The target is a DUF3304 domain-containing protein from bacteria of the Telluria group.

Target sequence: MAMKRIHEVWLRWCLFVVVGLSLTACEPEITHIELCGLNYTSNHIGFFVNGAAGADITPHAGGGGFVCCVGLPKRWRKGLQVTVRWRDDEQHPDVWKEKIVEVPRYEPSDIGFFAVHFYPDDSIKVLVTTKMAGYPGYPYPRPPKE

Its binding site combines several strands with neighbouring loops, one of them rich in glycine. The starting design was a helical minibinder of 73 residues.

Starting sequence: NDEDVIPLHLFMEGGSLEAFERVMRRRRRRLEERLRRIPPGNREGRARVEIRLESLDRLERLFKKQFREHLLA

Predicted structure:
């Protein structure tokens, strides 16, 4: 009787500790930053990143703007991904495309806004950056005219 | 939805610091007016506007710095 009660108490405490540790297992601190898109395609693009809507983007560099906000961890971690959903919102508004895209490593000093780059082959590149395409150090060119 | 968009290409392709600051002041004023209309008890609604204000402040600091660096370079 005493052994059975001590065992049960230990099991309940162990379960409570495991549950408590799981509840305190870190959710990363999240920062909310502006979202923009750069359109290297001939299509009008409507898009979302992790459910956050971006501004519609006319073909090439002429369409985009900043919209608040997408949430990202303050500290980058290996395997960090976002889900990008997009469509040609003028010609094929009922056809959605979706990709899970790896977020390149960023340091806290790189946290300014989130830029999504859409290419004609349906490839997607994302970047956490303080600089816009055309400034020194930006890894991608400005979208060319068609 | 146009009210929520800060036009990027105008500032990056021949825009001016003055035009940028004008857009940022107008956007900030609208968000501050929205915040004043949200009751203190509506914490979620106020927090959503405060996140937007924080994001706007970050964006303004980034682009003011980049305009100055571009002019000095």
């Amino acid at each position: 009787m005493a052994m059975k009660r001590i065992h049960e108490v230990w099991l309940r405490w162990c379960l409570f500790v495991v549950v408590g540790l799981s509840l305190t297992a870190c959710e990363p601190e999240i920062t909310h930053i502006e979202l923009c898109g750069l359109n290297y395609t001939s299509n009008h693009i409507g898009f979302f990143v992790n459910g956050a809507a971006g501004a519609d983007i006319t073909p090439h560099a002429g369409g985009g703007g900043f919209v608040c906000c997408v949430g990202l961890p303050k500290r980058w971690r290996k395997g960090l991904q976002v889900t990008v959903r997009w469509r040609d919102d003028e010609q094929h508004p009922d056809v959605w495309k979706e990709k899970i895209v790896e977020v390149p490593r960023y340091e806290p000093s790189d946290i300014g806004f989130f830029a999504v780059h859409f290419y004609p082959d349906d490839s997607i590149k994302v970047l956490v950056t303080t600089k816009m395409a055309g400034y020194p150090g930006y890894p991608y060119p400005r979208p060319p005219k068609e | 939805n146009d009210e929520d968009v800060i036009p990027l290409h105008l500032f990056m392709e021949g825009g001016s610091l003055e035009a940028f600051e004008r857009v940022m002041r107008r956007r900030r004023r609208r968000l501050e007016e929205r915040l004043r209309r949200i009751p203190p008890g509506n914490r979620e609604g106020r927090a959503r506007v405060e996140i937007r204000l924080e994001s706007l402040d970050r964006l303004e600091r980034l682009f003011k710095k980049q305009f100055r660096e571009h002019l000095l370079a």

The binder's N-terminal loop and first helix lay against target G65, F66 and M132, while its third helix ran across target H32, E34, F66, G112 and F113. All structures and outcomes described here were computed, and none was measured.

## Round 1: I6A and Q66R

Binder I6 formed a backbone hydrogen bond with target F66, and binder Q66 bonded to the backbone of target T130. The predicted effect of I6A with Q66R was strongly negative, and the binder could no longer be placed reliably. Alanine can form the same backbone bond, so lost side-chain support or a poorly fitting arginine may have been responsible.

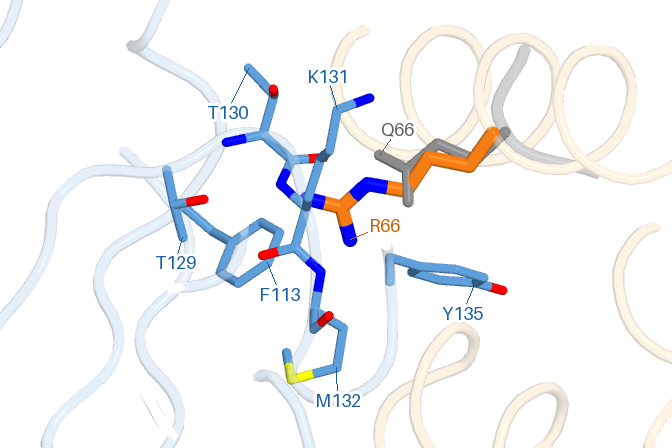
Q66R overlaid on the earlier pose near target T130, K131 and M132, with the old side chain gray, the new one orange and target residues blue. Dashes in these pictures mark polar contacts in a single prediction; the text follows the consensus of the predictions, so the two can differ.

## Round 2: I51K and R52D

I51K and R52D altered third-helix residues that rested on target H32 and C68, respectively. Computed binding went down, and the binding geometry became uncertain. Charging a nonpolar position and trading arginine's long chain for a short acid may each have spoiled packing.

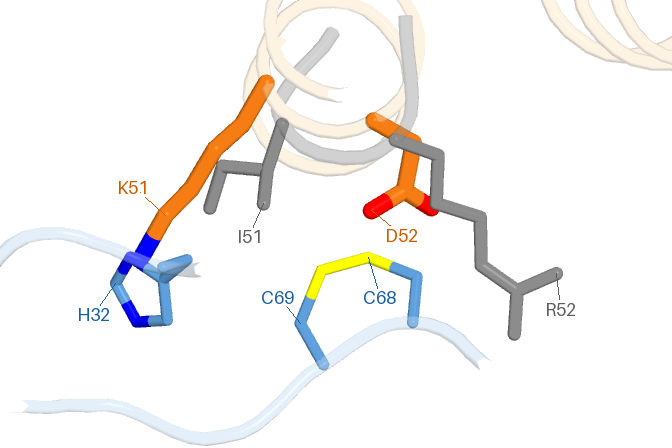
I51K and R52D overlaid on the earlier pose beside target H32, C68 and C69.

## Round 3: V5I and P7S

In the binder's loop, V5 lay against target A55 and G65, and P7 grazed target G64 and G65. V5I with P7S came out far behind in the prediction, with no dependable arrangement to inspect. Proline restricts the backbone, so serine may have loosened the loop, although the larger isoleucine could also have contributed.

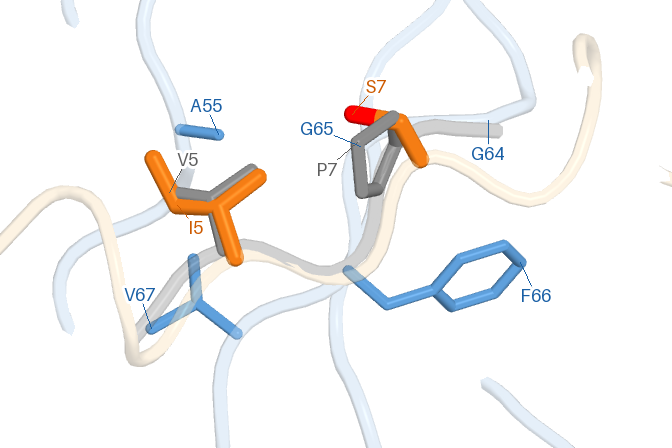
V5I and P7S near target A55 and G64 through V67.

## Round 4: I6F, I51S, S55T and E69D

This round changed binder I6, I51 and S55, which met target F66, H32 and E34, respectively, along with E69, which had no lasting contact. The combination was expected to hurt greatly. No clear placement emerged. Possible causes included crowding by phenylalanine or threonine and the loss of nonpolar surface at binder position 51.

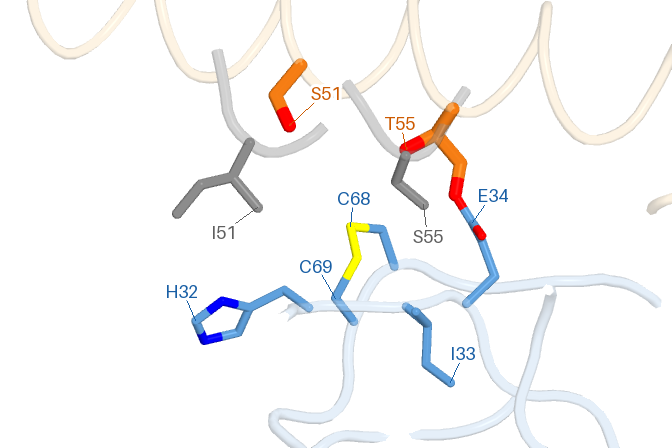
S55T and I51S beside target H32, E34 and C68.

## Round 5: L8S and R58K

Binder L8 packed against target F66 and M132, while R58 bonded to the backbone of target H32 and touched G112. L8S with R58K was predicted to diminish binding, so the starting design remained the best design so far.

Serine bonded to the backbones of target G62 and G63 and still touched F66, but lost M132. Lysine merely brushed target T31 and H32. The new hydrogen bonds apparently did not repay the contacts surrendered.

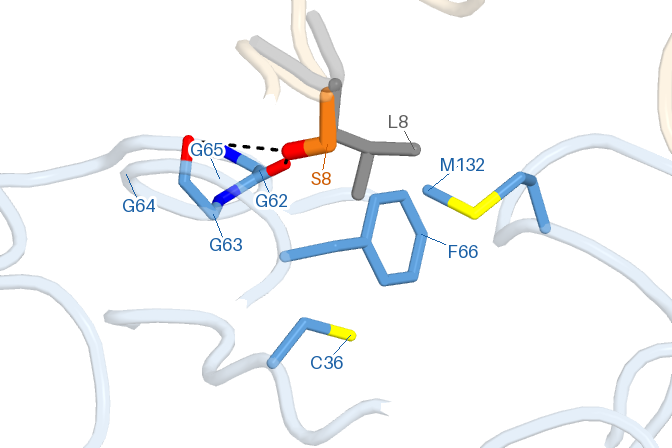
L8S among target G62, G63, F66 and M132.

## Round 6: S55A and L62I

Binder S55 was hydrogen-bonded to target E34, and L62 sat against target G112 and T130. With S55A and L62I, computed binding went up, and this became the best design so far.

Isoleucine kept leucine's partners, while alanine lightly touched target H32, E34, C68 and C69. Elsewhere, binder R27 gained a salt bridge to target E34, and binder I6 settled against target F66. Removing the serine hydroxyl may have freed the glutamate for a charged partner, though neither change was tested alone.

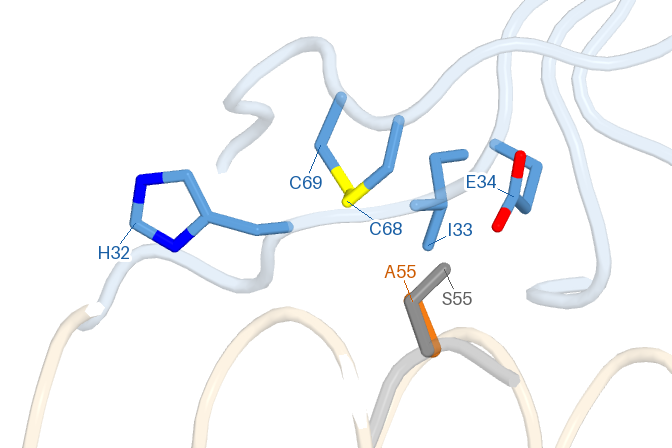
S55A beside target H32, E34, C68 and C69.

## Round 7: A55L and R58S

A55L enlarged the binder alanine lying near target E34 and C68, and R58S shortened an arginine that now rested on target I33, I111 and G112. The pair was predicted to diminish binding sharply. The binder's placement was unresolved, but leucine may have been too bulky, and serine too short to replace arginine's packing.

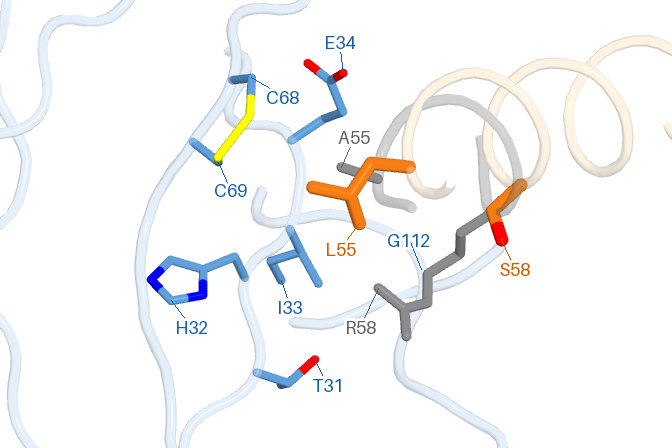
A55L and R58S near target I33, E34, C68 and G112.

## Round 8: I51E and L59K

Binder I51 touched target H32, and L59 lay against target E34, F66 and F113. Introducing charges through I51E and L59K had a strongly negative predicted effect and left no trustworthy complex. Although lysine might pair with target E34, burying its charge beside aromatic rings was probably costly. The new glutamate may have added to the penalty.

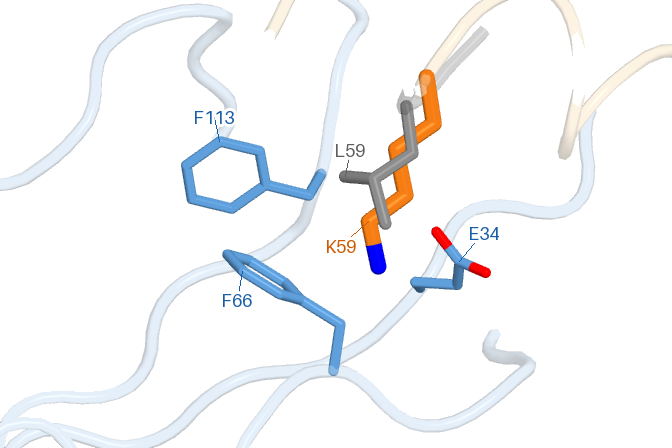
L59K beside target E34, F66 and F113.

## Round 9: R48E and R52V

Binder R48 had no persistent target partner, whereas R52 leaned on target C68. R48E with R52V came out ahead in the prediction, and both changes were carried forward.

Valine still met target C68, glutamate stayed out of the interface, and the salt bridge from binder R27 to target E34 disappeared. These contacts did not explain the gain.

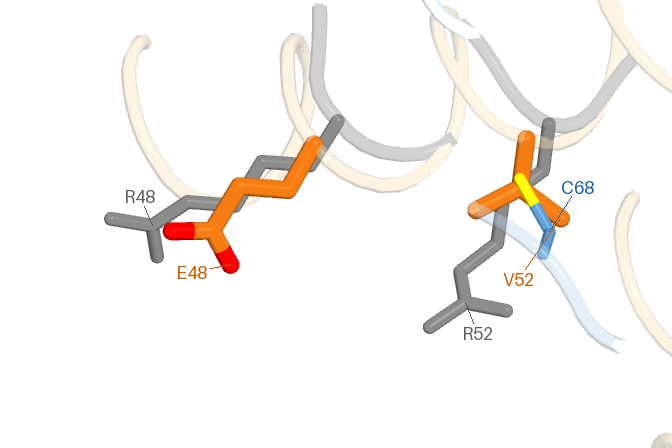
R52V and R48E shown with target C68.

## Round 10: E3P, L8A, E48R and A55S

Binder L8 now bonded to the backbone of target G64 and touched C36, G62, G65, F66 and M132. Binder A55 lay lightly against the surface around target E34, while binder E3 and E48 had no stable contacts. When all four were changed, computed binding went down steeply.

A8 touched only target G63 and F66, S55 bonded to target E34 again, and P3 and R48 stayed clear. Binder M12 gained contact with target G62. Losing leucine's packing was a plausible cause, consistent with round 5, but the restored serine could have shared the blame.

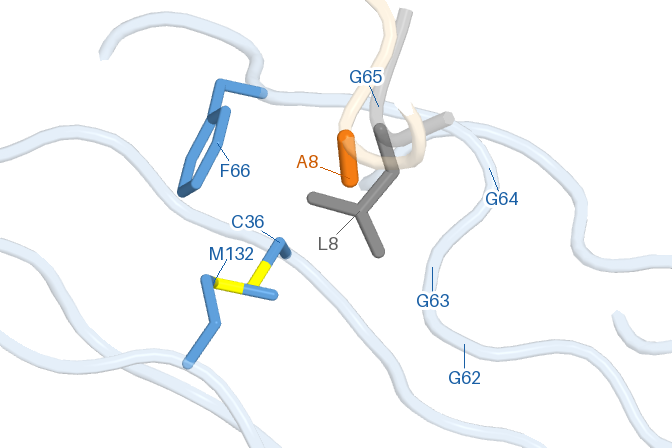
L8A among target C36, G64, F66 and M132.

## Round 11: V52R and L56H

V52R restored the binder's arginine beside target C68, and L56H replaced a leucine that skimmed target E34. The predicted effect was positive, making this the best design so far.

Both positions kept their contacts. Binder R27 recovered its salt bridge to target E34, and binder A55 packed against target I33. The benefit may therefore have been indirect, arising from how the helices settled.

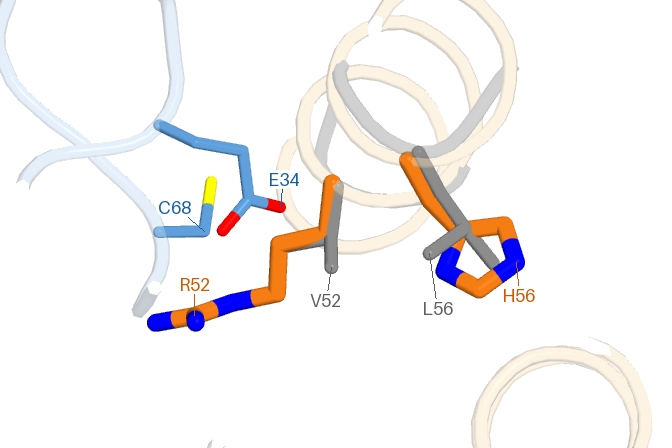
V52R and L56H near target C68 and E34.

## Round 12: I6Y and F63I

Binder I6 both packed against target F66 and bonded to its backbone, while F63 met target F66, F113 and M132. I6Y with F63I was expected to hurt.

Tyrosine lost the backbone bond, and isoleucine retained only target M132. Binder V5 and F11 also lost packing, although binder Q66 gained contacts with target M132 and Y135. Both changes probably loosened the cluster around target F66.

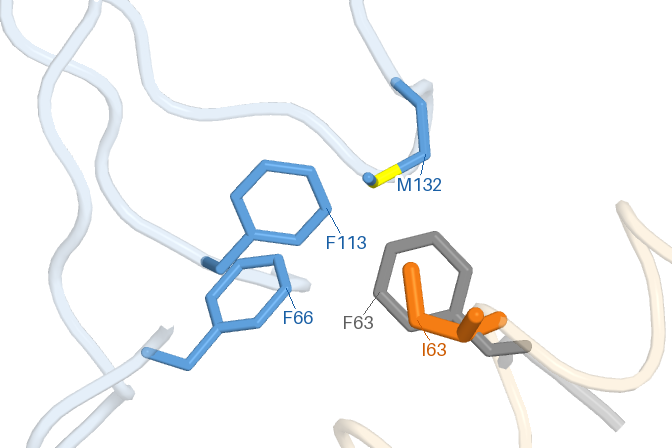
F63I beside target F66, F113 and M132.

## Round 13: E3P, I6V, H9Y and A19E

I6V trimmed the binder residue paired with target F66, and H9Y replaced a histidine that grazed target G62. E3P and A19E fell outside the interface. Together they were predicted to boost binding, and all four were kept.

Valine preserved both the packing and the backbone bond, while tyrosine lay against target G62 and bonded to it backbone to backbone. Binder L8 lost contact with target C36, and P3 and E19 found no partners. Glycine leaves its backbone accessible to a flat ring, which may have suited tyrosine, but that change was not isolated.

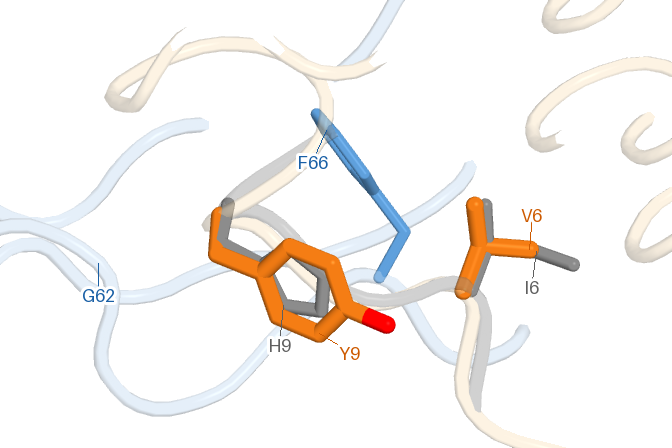
I6V and H9Y beside target F66 and G62.

## Round 14: E13Y and F63I

Binder E13 only brushed target A61 and G62. E13Y was combined with F63I, which again removed the ring contacting target F66, F113 and M132. The variant came out behind in the prediction.

Tyrosine reached target R142 and K145, but binder Y9 lost its backbone bond, and I63 again kept only target M132. Two setbacks sharing F63I suggested that its lost aromatic packing mattered.

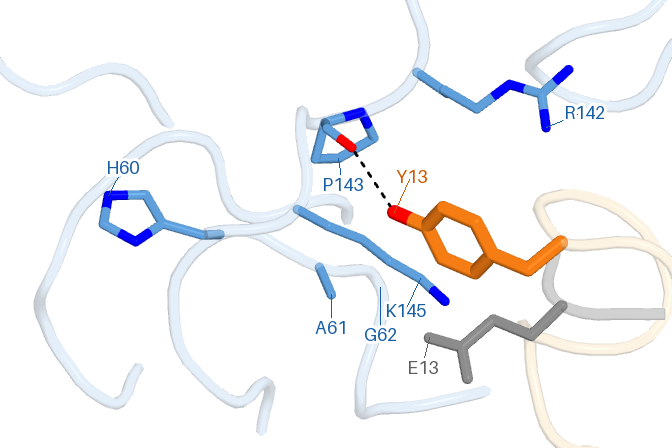
E13Y near target A61, G62, R142 and K145.

## Round 15: L8M and L59Y

Both binder leucines touched target F66. L8 also met target G64 and M132, and L59 met target E34 and F113. L8M with L59Y was expected to hurt severely.

Methionine lay against target C36, G62, G63 and F66, losing M132 and the G64 backbone bond. Tyrosine lost target F113, and binder Y9 lost its backbone bond. New contacts with target A133 and Y135 did not compensate, suggesting that this patch needed the proper shape as well as hydrophobicity.

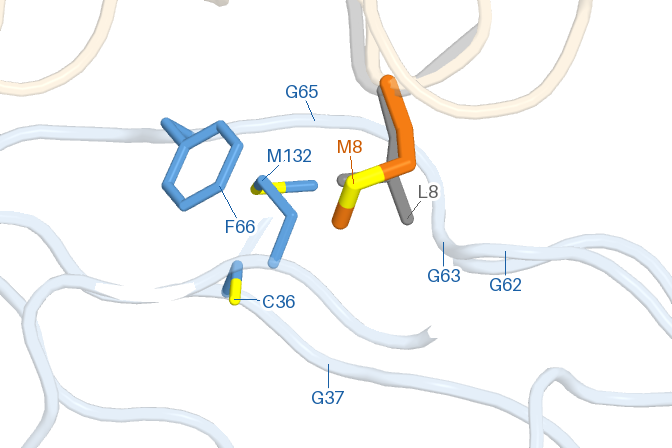
L8M among target C36, G62, G63, F66 and M132.

## Round 16: V5I, R27Y, I51L and Q66I

Binder V5 rested on target A55, G65 and V67, and I51 on target H32. Binder R27 and Q66 made polar links to target E34 and T130, respectively. Changing all four put the variant far behind in the prediction.

I5 and L51 kept their partners, but Y27 left the interface, and I66 traded a hydrogen bond for packing against target K131. Binder L8 and Y9 also lost their backbone bonds. The missing polar links offered a likely explanation, although round 9 had shown that the salt bridge was not indispensable.

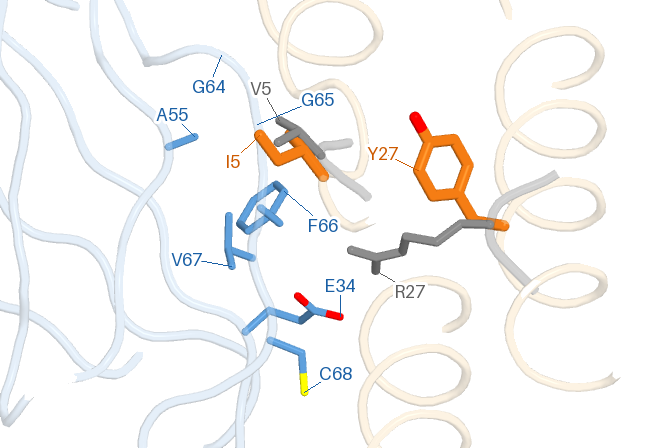
V5I and R27Y near target E34, A55, G65 and V67.

## Round 17: F11W, I51L, L59F and F63W

Binder F11, L59 and F63, which surrounded target F66, were all enlarged, and I51 beside target H32 became leucine. The predicted effect was strongly negative.

W11 exchanged target F66 for Y135 while keeping M132, and W63 lost steady contact altogether. F59 and L51 retained their partners. Binder E48 gained a hydrogen bond to target H32, but binder Y9 lost its backbone bond. The larger rings probably overfilled a closely fitted cluster.

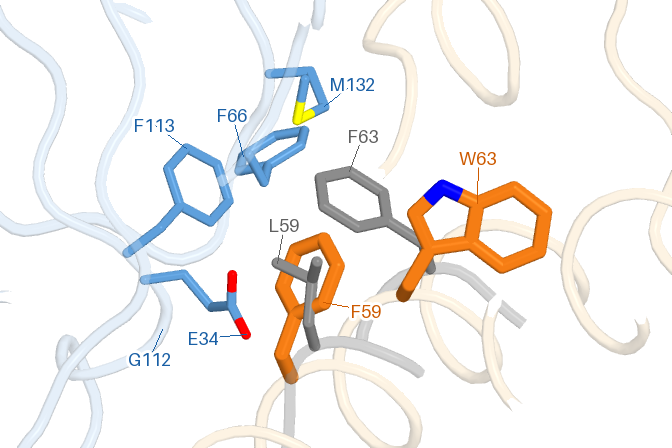
L59F and F63W beside target E34, F66, F113 and M132.

## What the predictions favored

The best design overall came from round 13 and finished far ahead of the start in the prediction. It carried E3P, I6V, H9Y, A19E, R48E, S55A, L56H and L62I, and its interface was modelled with confidence.

Final sequence: NDPDVVPLYLFMEGGSLEEFERVMRRRRRRLEERLRRIPPGNREGRAEVEIRLEAHDRLERIFKKQFREHLLA

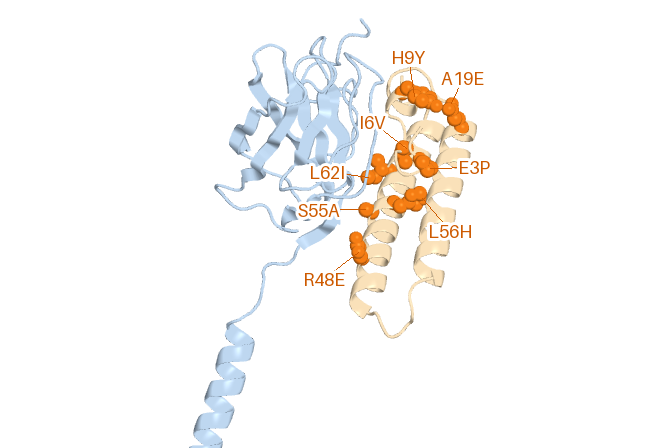
The final complex, with the target pale blue, the binder pale orange and side chains that differ from the start as orange spheres.

The predictions favored a fitted hydrophobic cluster over target F66, F113 and M132, built from leucines at binder positions 8 and 59 and phenylalanines at 11 and 63, with M12 alongside. Next to it, binder V6, L8 and Y9 made backbone hydrogen bonds to target F66, G64 and G62. A branched aliphatic residue suited binder position 6, flanked by V5 and P7.

Along the binder's third helix, the preferred pattern was isoleucine at 51 and 62, a small alanine at 55, a long arginine at 58, and glutamine at 66 reaching the backbone of target T130. Binder position 52 accepted arginine or valine, and R27 on the second helix supplied a countercharge for target E34.

Because changes always came in groups, these individual preferences remained inferences. Taken together, the predictions argued against shrinking binder L8, R58 or F63, placing charges at 51 and 59, swapping polar links for hydrophobic ones, and forcing larger rings around target F66.